# A nanobody against bacterial phosphoheptose isomerase, edit by edit

Target, phosphoheptose isomerase from bacteria (possibly one domain of it): MQSFIAKQLQDHLALFQKMEAELTAPVAELAERLIETFKIGNKLLIMGNGGSAADAQHFAGEIVSRFRIERPGLPAIALSTDTSIITAIGNDYGFERIFSRQVEALAVPGDAVIGISTSGNSPNVQKALEVARQAGCTTIGLLGKDGGSIKAVCDIPLIIPSNDTPRVQEGHIAVIHILCDLIEQGLFGIFAGEGR

Starting nanobody, numbered sequentially along the chain: QVKLQESGGGLVQPGGSLRLSCASSVPIFSFNVMGWYRQAPGKQRELVAGIDFDDYSEYADSVKGRFTISRDDAKNTVFLQMNSLTTEDTAVYYCNARRWRSRERLHYWGQGTQVTVSS

Backbone model:
């Protein structure tokens, strides 16, 4: 039992070393894009399935409330939270449409739309990002493995380099927290808009 | 009406110290950030140091380790302790307070106090 636990912890450490080597620049680019989105008065729409639905809700919660800085609320919506909307769309149009129909209704040009998919192949996430791109939104993927089919419809695909879904989700939540911090510092930090 | 009044400026020799104070007419915990800017002749005004309501502070690279910002909420006053001063620190120093109104950052400024570092 202990060696099985230790192996999973070691896999996590190895993944995060790889993320440090490969993802700092992509995360910085994504942070700058999200900062710009909020500066111009636009909003964030976030979706995913299962544990990634919880991650979407977690991200929106940090943005609407706060992360570390006392500041005004920022506009973000997790599309996984309204069971009436989800079940209505699922019943009327099918589960593949549960996010794309909400993007159709809520997105405006300049919004950022984030799809979270550990496999990179979730059909309802891909459809939402396709609709978002046609609506003039920035499309973002928090992905895993090889990025799957979803990476091709993202303006910014961020791929956690692991084939193990739990490790990918650990990478996703770490990136989400880093982005929350960077967004707050870039918009509301003491030196926001100032030279160092 | 928010009013910020600086004091503590003056003439000092290189290597010396000064302590600037900024008194606010309203409670300083009502601001998101208070800070000090400076403007040297012919240069753009630059942020030197800032402190938030939670006592987190940040500094411009040029003053790190030499300057310390602090606050006293009971006295509605923010301080800038300036040590190891050089001629490059010569400027008018302005107290600044920031408040958010929705997505708009509102700035309030003092009138400035002159700091001159000269032999």
């Amino acid at each position: 039992m202990q060696s099985f636990i230790a192996k999973q912890l070691q896999d996590h450490l190895a993944l995060f070393q790889k993320m440090e080597a490969e993802l700092t620049a992509p995360v910085a680019e994504l942070a700058e894009r999200l900062i710009e989105t909020f500066k111009i008065g636009n909003k964030l729409l976030i979706m995913g399935n299962g544990g990634s639905a919880a991650d979407a809700q977690h991200f929106a919660g940090e943005i609407v409330s706060r992360f570390r800085i006392e500041r005004p609320g920022l506009p973000a919506i997790a599309l996984s939270t309204d069971t009436s909307i989800i079940t209505a769309i699922g019943n009327d149009y099918g589960f593949e449409r549960i996010f794309s129909r909400q993007v159709e209704a809520l997105a405006v040009p300049g919004d950022a739309v984030i799809g979270i998919s550990t496999s990179g192949n979730s059909p309802n996430v891909q459809k939402a990002l396709e609709v978002a791109r046609q609506a003039g939104c920035t499309t973002i993927g928090l992905l895993g493995k090889d990025g799957g089919s979803i990476k091709a419809v993202c303006d910014i695909p961020l791929i956690i380099p692991s084939n193990d879904t739990p490790r990918v989700q650990e990478g996703h939540i770490a990136v989400i927290h880093i982005l929350c911090d960077l967004i707050e510092q870039g918009l509301f930090g003491i030196f926001a808009g100032e030279g160092r | 009406q928010v009013k910020l009044q600086e004091s503590g400026g003056g003439l000092v020799q290189p290597g010396g110290s000064l302590r600037l104070s900024c008194a606010s007419s309203v409670p300083i915990f009502s601001f998101n950030v208070m800070g000090w800017y400076r403007q040297a002749p012919g240069k753009q005004r630059e942020l030197v140091a800032g402190i938030d309501f939670d006592d987190y502070s940040e500094y411009a690279d040029s003053v790190k380790g030499r300057f310390t910002i602090s606050r006293d909420d009971a006295k509605n006053t923010v301080f800038l302790q300036m040590n190891s001063l050089t001629t490059e620190d010569t400027a008018v120093y302005y107290c600044n307070a920031r408040r958010w109104r929705s997505r708009e950052r509102l700035h309030y400024w003092g009138q400035g106090t002159q700091v001159t570092v000269s032999s």

Every complex described here was modelled, and every binding outcome was predicted from those models; nothing was measured at the bench.

## D55G and W100Y

The first mutant carried two substitutions, D to G at position 55 in CDR2 and Y for W at position 100 in CDR3. If I had to sum up the pair in a word, it'd be better, as a prediction. D55 had no steady contact with the target, and neither did G55. W100 had packed against the target's P72 and F188. Y100 kept both contacts and added a hydrogen bond from its side chain to the backbone of F188. That extra bond probably helped, since tyrosine pairs an aromatic ring with a polar hydroxyl, though the two substitutions were never separated. Both were carried forward into the new parent.

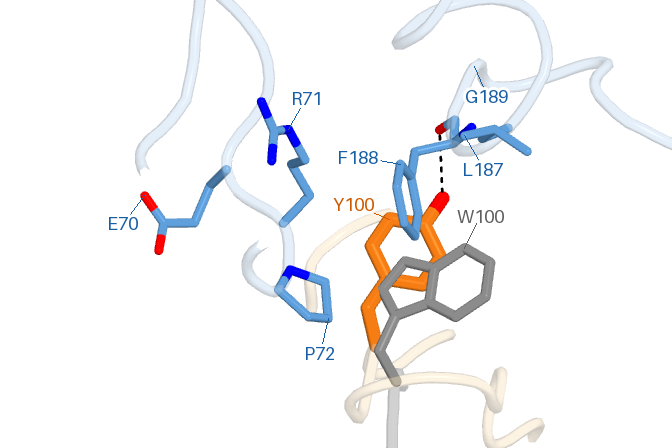
Close-up of W100Y, with the old side chain in gray, the new one in orange and the target's P72 and F188 among the residues in blue. Each close-up shows one of several predicted models, with close polar atoms joined by dashes; a bond that most other predictions lack is treated as absent in the text.

## Y100R and R101D

Next came two neighbors in CDR3, Y to R at position 100 and R to D at position 101. Under this pair, predicted binding to the target was far worse. Y100 had packed on the target's P72 and F188 and hydrogen-bonded to the F188 backbone; R100 kept only a faint contact with E70. R101 had grazed P72, and D101 touched nothing steadily. Nearby, the binder's R105 lost its hydrogen bond to the backbone of the target's A192. A likely reason is that arginine, flexible and charged, was a poor replacement for an aromatic ring beside proline and phenylalanine. The parent stayed as it was.

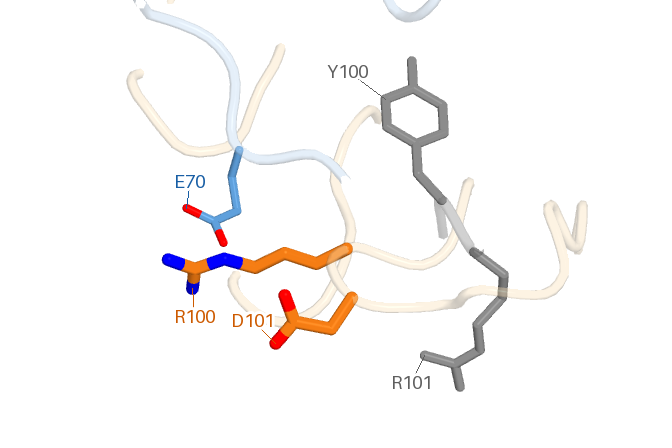
Close-up of Y100R and R101D, with the old binder laid onto the new pose and the target's E70 shown.

## G50W and R98W

This mutant placed tryptophan at two positions, replacing G50 in CDR2 and R98 in CDR3. In comparison to the parent, it showed a large predicted loss of affinity for the target. G50 had sat lightly against the target's I190, while the side chain of R98 had hydrogen-bonded to that residue's backbone. The model of the mutant was too uncertain to say what either tryptophan touched. Bulk may have been the problem, since glycine has no side chain and tryptophan has the largest, but the blame can't be divided between the two. The parent was kept.

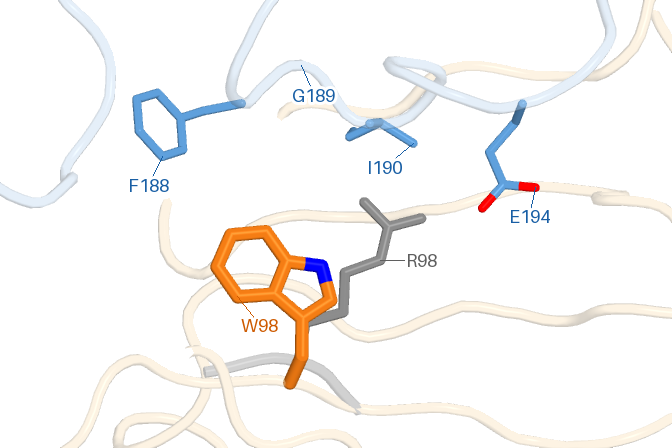
Close-up of R98W, with the mutant laid onto the earlier design's pose near the target's F188, I190 and E194.

## Y59F and S102T

Two conservative substitutions followed, Y to F at position 59 in CDR2 and S to T at position 102 in CDR3. The thing to know about them is that, as predicted, they left the interaction with the target about where it was. Y59 had lightly touched the target's F191 and R196; F59 kept only the touch on F191. Residue 102 brushed P72 before and after. With so little contact at either position, small changes in the side chains plausibly had little to act on. The parent didn't change.

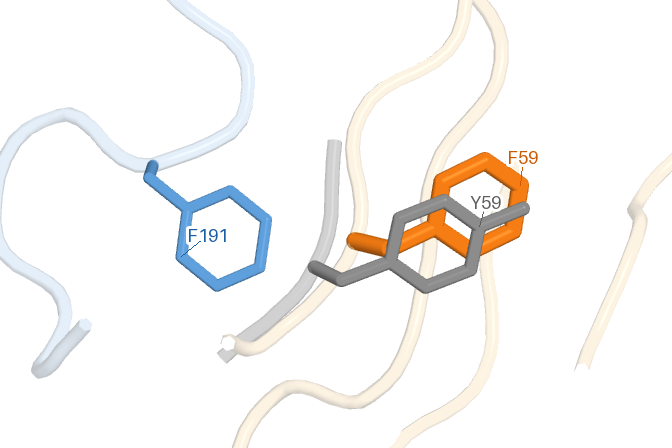
Close-up of Y59F beside the target's F191.

## S102G and R103V

Here S became G at position 102 and R became V at position 103, both in CDR3. In a word, the prediction was better. G102 still made only light contact, now with the target's F188 as well as P72. The bigger change was next door: R103 had packed on G41, whereas V103 packed on F38 and L187. The binder's R105 also gained a salt bridge with the target's E194, while giving up a hydrogen bond to the backbone of L187. A small hydrophobic side chain probably suits the greasy pair F38 and L187, although the gain belongs to both substitutions together. This mutant became the new parent.

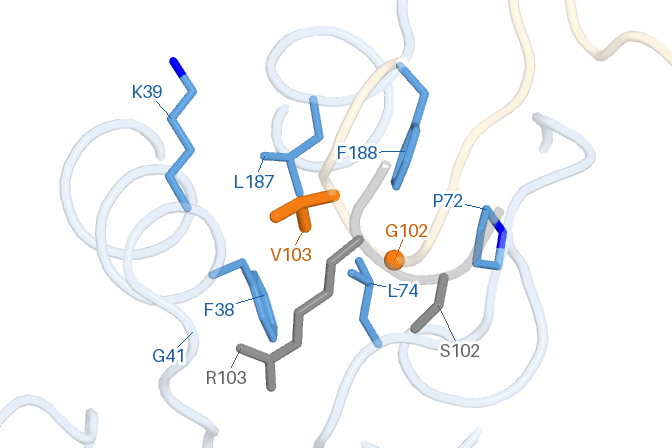
Close-up of S102G and R103V, with the target's F38, G41, L187 and F188 among the residues drawn.

## G50Q and G102N

This time two glycines were replaced, with Q at position 50 in CDR2 and N at position 102 in CDR3. Predicted binding to the target was far worse with both in place. In the parent, G50 lay lightly against the target's I190, and G102 touched P72 and F188 just as lightly. No reliable placement emerged for the mutant, so its new contacts can't be described. Both substitutions added a polar side chain where there had been none, which may have been hard to accommodate. The parent stood.

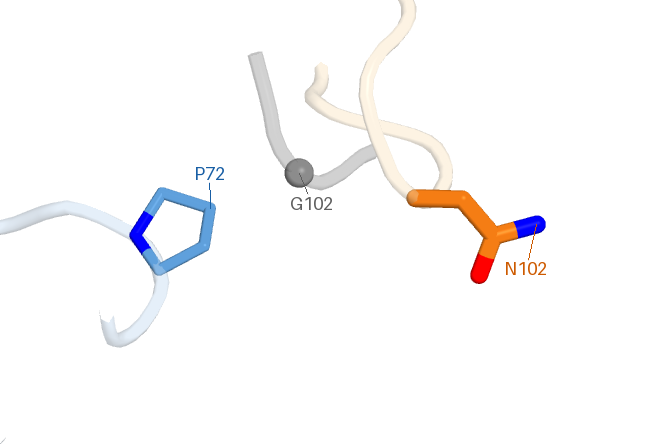
Close-up of G102N, with the mutant laid onto the earlier design's pose near the target's P72.

## N32H and S57A

The next mutant had H for N at position 32 in CDR1 and A for S at position 57 in CDR2. Compared with the parent, it showed essentially no change in predicted affinity for the target. N32 had lightly touched E70; H32 spread that light contact over E70, R71 and P72. S57 had brushed I190, and A57 no longer did. Elsewhere, the binder's R98 gained packing on I190, while Y100 lost its hydrogen bond to the F188 backbone. These small gains and losses may have offset one another. The parent was retained.

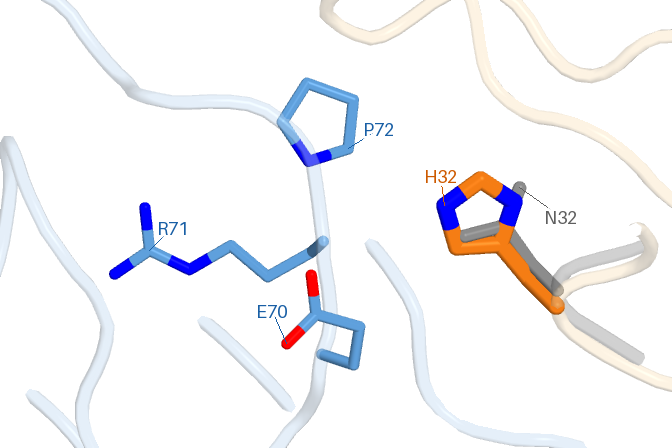
Close-up of N32H beside the target's E70, R71 and P72.

## Y56F and V103W

Y56 in CDR2 was changed to F, and V103 in CDR3 to W. The thing to know about this pair is that it was predicted to weaken the interaction with the target severely. F56 packed on the target's I190 just as Y56 had. V103, however, had packed on F38 and L187, and W103 packed on L74 instead. The binder's R105 also lost its salt bridge with E194. Tryptophan was probably too large for the place valine had filled, even though it is hydrophobic too. The parent remained in place.

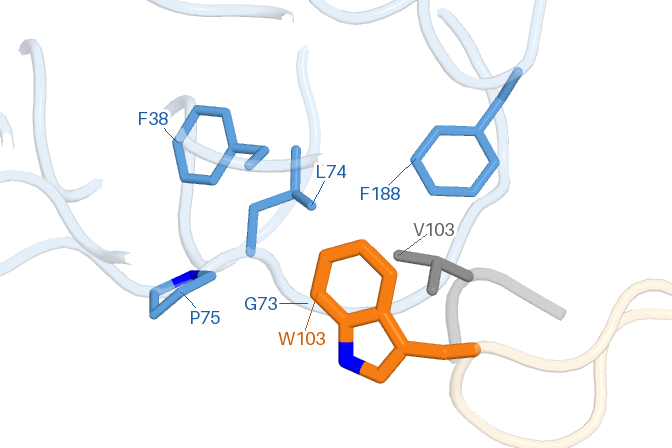
Close-up of V103W, with the old binder laid onto the new pose and the target's F38, L74 and F188 among the residues drawn.

## Y59D and R98I

In this mutant, D replaced Y at position 59 in CDR2, and I replaced R at position 98 in CDR3. Summed up in a word, it'd be worse, by prediction. D59 kept the light contacts with the target's F191 and R196. R98 had hydrogen-bonded through its side chain to the backbone of I190, and I98 made no steady contact. The binder's V33 stopped packing on I190, and R105 lost its salt bridge with E194. Isoleucine's side chain cannot hydrogen-bond, which likely accounts for part of the loss. The parent was unchanged.

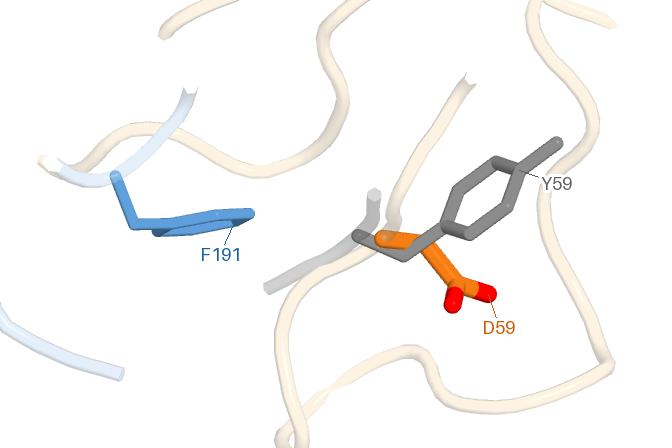
Close-up of Y59D beside the target's F191.

## F53M and G102V

F became M at position 53 in CDR2, and G became V at position 102 in CDR3. Under these substitutions, binding to the target was predicted to be worse. M53 still packed on the target's E70, as F53 had, and V102 kept a light touch on P72 but not on F188. The larger losses were at neighboring positions: V103 no longer packed on F38 or L187, and R105 traded its salt bridge with E194 for a hydrogen bond to the L187 backbone. The added bulk at 102 may have disturbed the loop, but F53M can't be ruled out. The parent carried on.

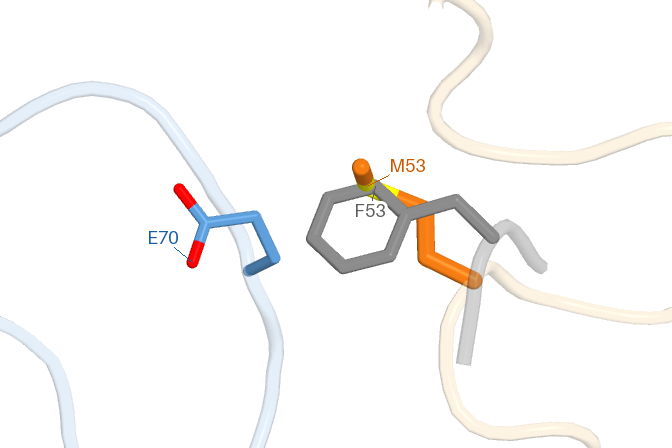
Close-up of F53M beside the target's E70.

## Y59L and Y100I

Two tyrosines gave way to aliphatic residues, L at position 59 in CDR2 and I at position 100 in CDR3. Relative to the parent, the mutant showed a large predicted loss of affinity for the target. L59 kept a faint contact with F191 but not R196. I100 still packed on P72 and F188, yet the hydrogen bond to the F188 backbone was gone, as an isoleucine side chain can't form one. V103 lost its packing on F38 and L187, and R105 its salt bridge with E194. Hydrophobic contact alone was apparently not enough at position 100. The parent held its place.

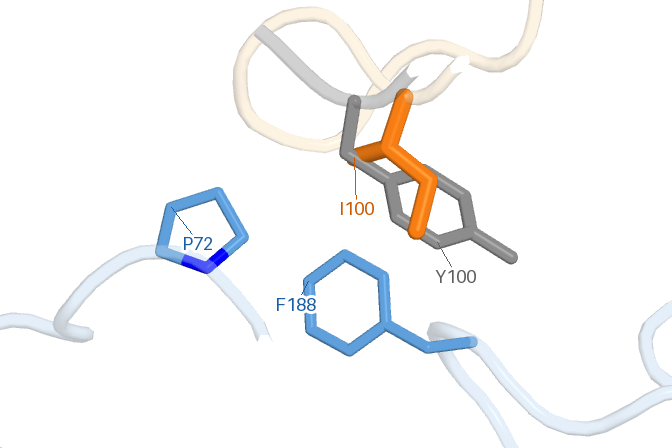
Close-up of Y100I beside the target's P72 and F188.

## Y56L and E58Y

Both substitutions here fell in CDR2, Y to L at position 56 and E to Y at position 58. The thing to know about them is that together they were predicted to weaken the interaction with the target greatly. In the parent, Y56 packed on I190, while E58 packed on I190 and F191 and formed a salt bridge with R196. The mutant's pose was too uncertain to read. Tyrosine has no negative charge to offer R196, a probable part of the cost, though Y56L may have contributed. The parent was left alone.

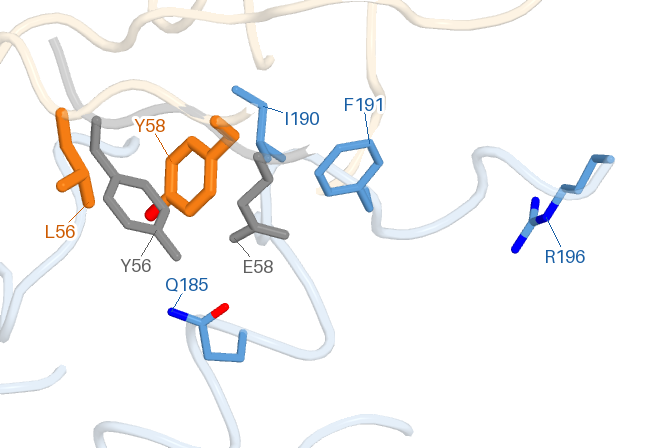
Close-up of Y56L and E58Y, with the target's Q185, I190, F191 and R196 drawn.

## Y59M and V103Y

M took the place of Y at position 59 in CDR2, and Y the place of V at position 103 in CDR3. In a word, worse was the prediction. M59 kept the same light contacts with the target's F191 and R196. V103 had packed on F38 and L187, whereas Y103 packed on F188. The larger, more polar tyrosine probably fitted this spot less well than valine, but the pair was tested only together. The parent survived.

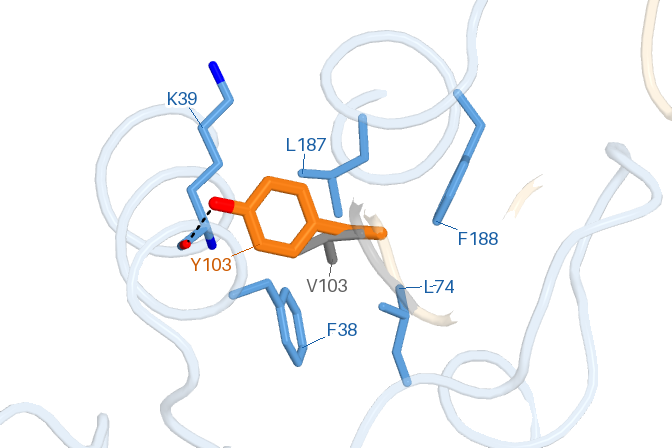
Close-up of V103Y, with the target's F38, L187 and F188 among the residues drawn.

## Y100W and V103R

This mutant returned W to position 100 and put R at position 103, both in CDR3. Predicted binding to the target was worse. W100 packed on P72 and F188 but lacked tyrosine's hydrogen bond to the F188 backbone. R103 gave up valine's packing on F38 and L187 for a hydrogen bond to the F38 backbone, and the binder's R105 lost its salt bridge with E194. Swapping a hydrophobic contact for a charged side chain was probably a poor trade, though either substitution could have contributed. The parent was kept again.

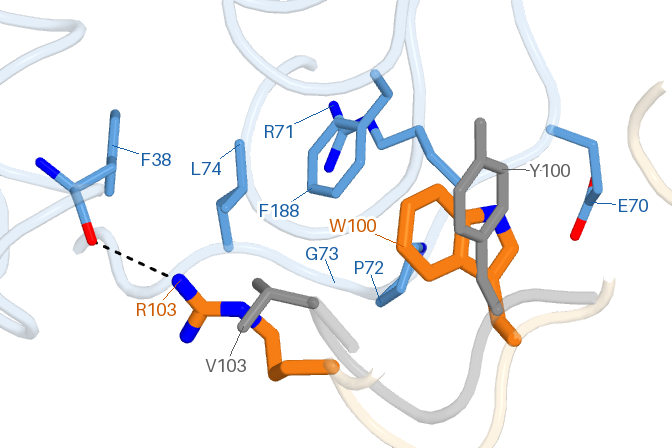
Close-up of Y100W and V103R, with the old binder laid onto the new pose and the target's F38, P72 and F188 among the residues drawn.

## E58I and Y100W

I replaced E at position 58 in CDR2, and W replaced Y at position 100 in CDR3. Against the parent, the mutant showed a large predicted loss of affinity for the target. E58 had packed on I190 and F191 and paired with R196; Y100 had packed on P72 and F188 and hydrogen-bonded to the F188 backbone. The model gave no dependable view of the replacements. Isoleucine can't form a salt bridge with R196, which likely hurt, but Y100W was there too. The parent was not replaced.

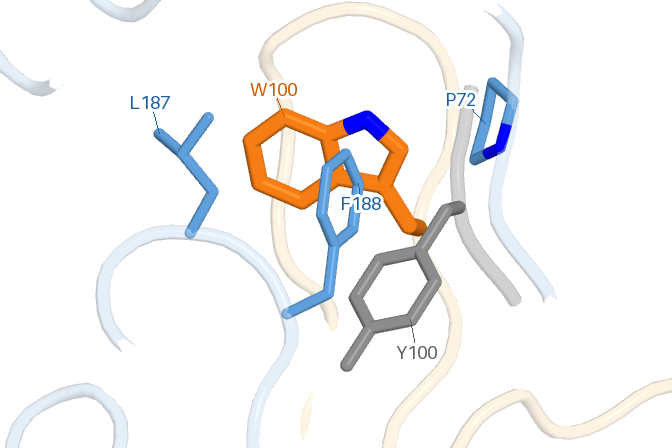
Close-up of Y100W near the target's P72, L187 and F188.

## The best design

The best predicted design was therefore the parent set by S102G and R103V, which also carried D55G and W100Y.

Best design: QVKLQESGGGLVQPGGSLRLSCASSVPIFSFNVMGWYRQAPGKQRELVAGIDFDGYSEYADSVKGRFTISRDDAKNTVFLQMNSLTTEDTAVYYCNARRYRGVERLHYWGQGTQVTVSS

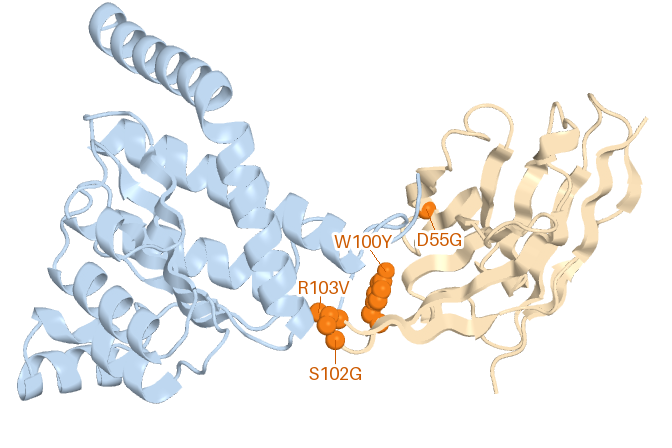
The whole complex, with the target in pale blue, the binder in pale orange and the side chains that differ from the start as orange spheres.

## What this target wants from a binder

The predictions favor a CDR3 that meets the target's P72 and F188 with tyrosine at position 100. It offers both an aromatic ring and a hydrogen bond to the F188 backbone; tryptophan, isoleucine and arginine each appeared in mutants that fared worse. At 103, they favor a small hydrophobic residue, valine, against F38 and L187. Tryptophan, tyrosine and arginine all lost that contact.

In CDR2, the predictions favor keeping E58, which faces R196 and packs on I190 and F191. Both mutants without its negative charge did far worse. Glycine at 50 also looks worth keeping, since both larger replacements came with large losses. R98 appears useful for its hydrogen bond to the I190 backbone, and R105 for its salt bridge with E194, which was missing from several of the weaker mutants, although R105 itself was never changed.

Position 102 seems to prefer something small: serine, threonine and glycine were all tolerated, while asparagine and valine appeared in losing pairs. Position 59 looks more forgiving, as phenylalanine there made little difference. What to avoid, then, is bulk at 50, bulk or charge at 103, and the loss of negative charge at 58. Because every mutant carried two substitutions, these remain leanings rather than proven rules.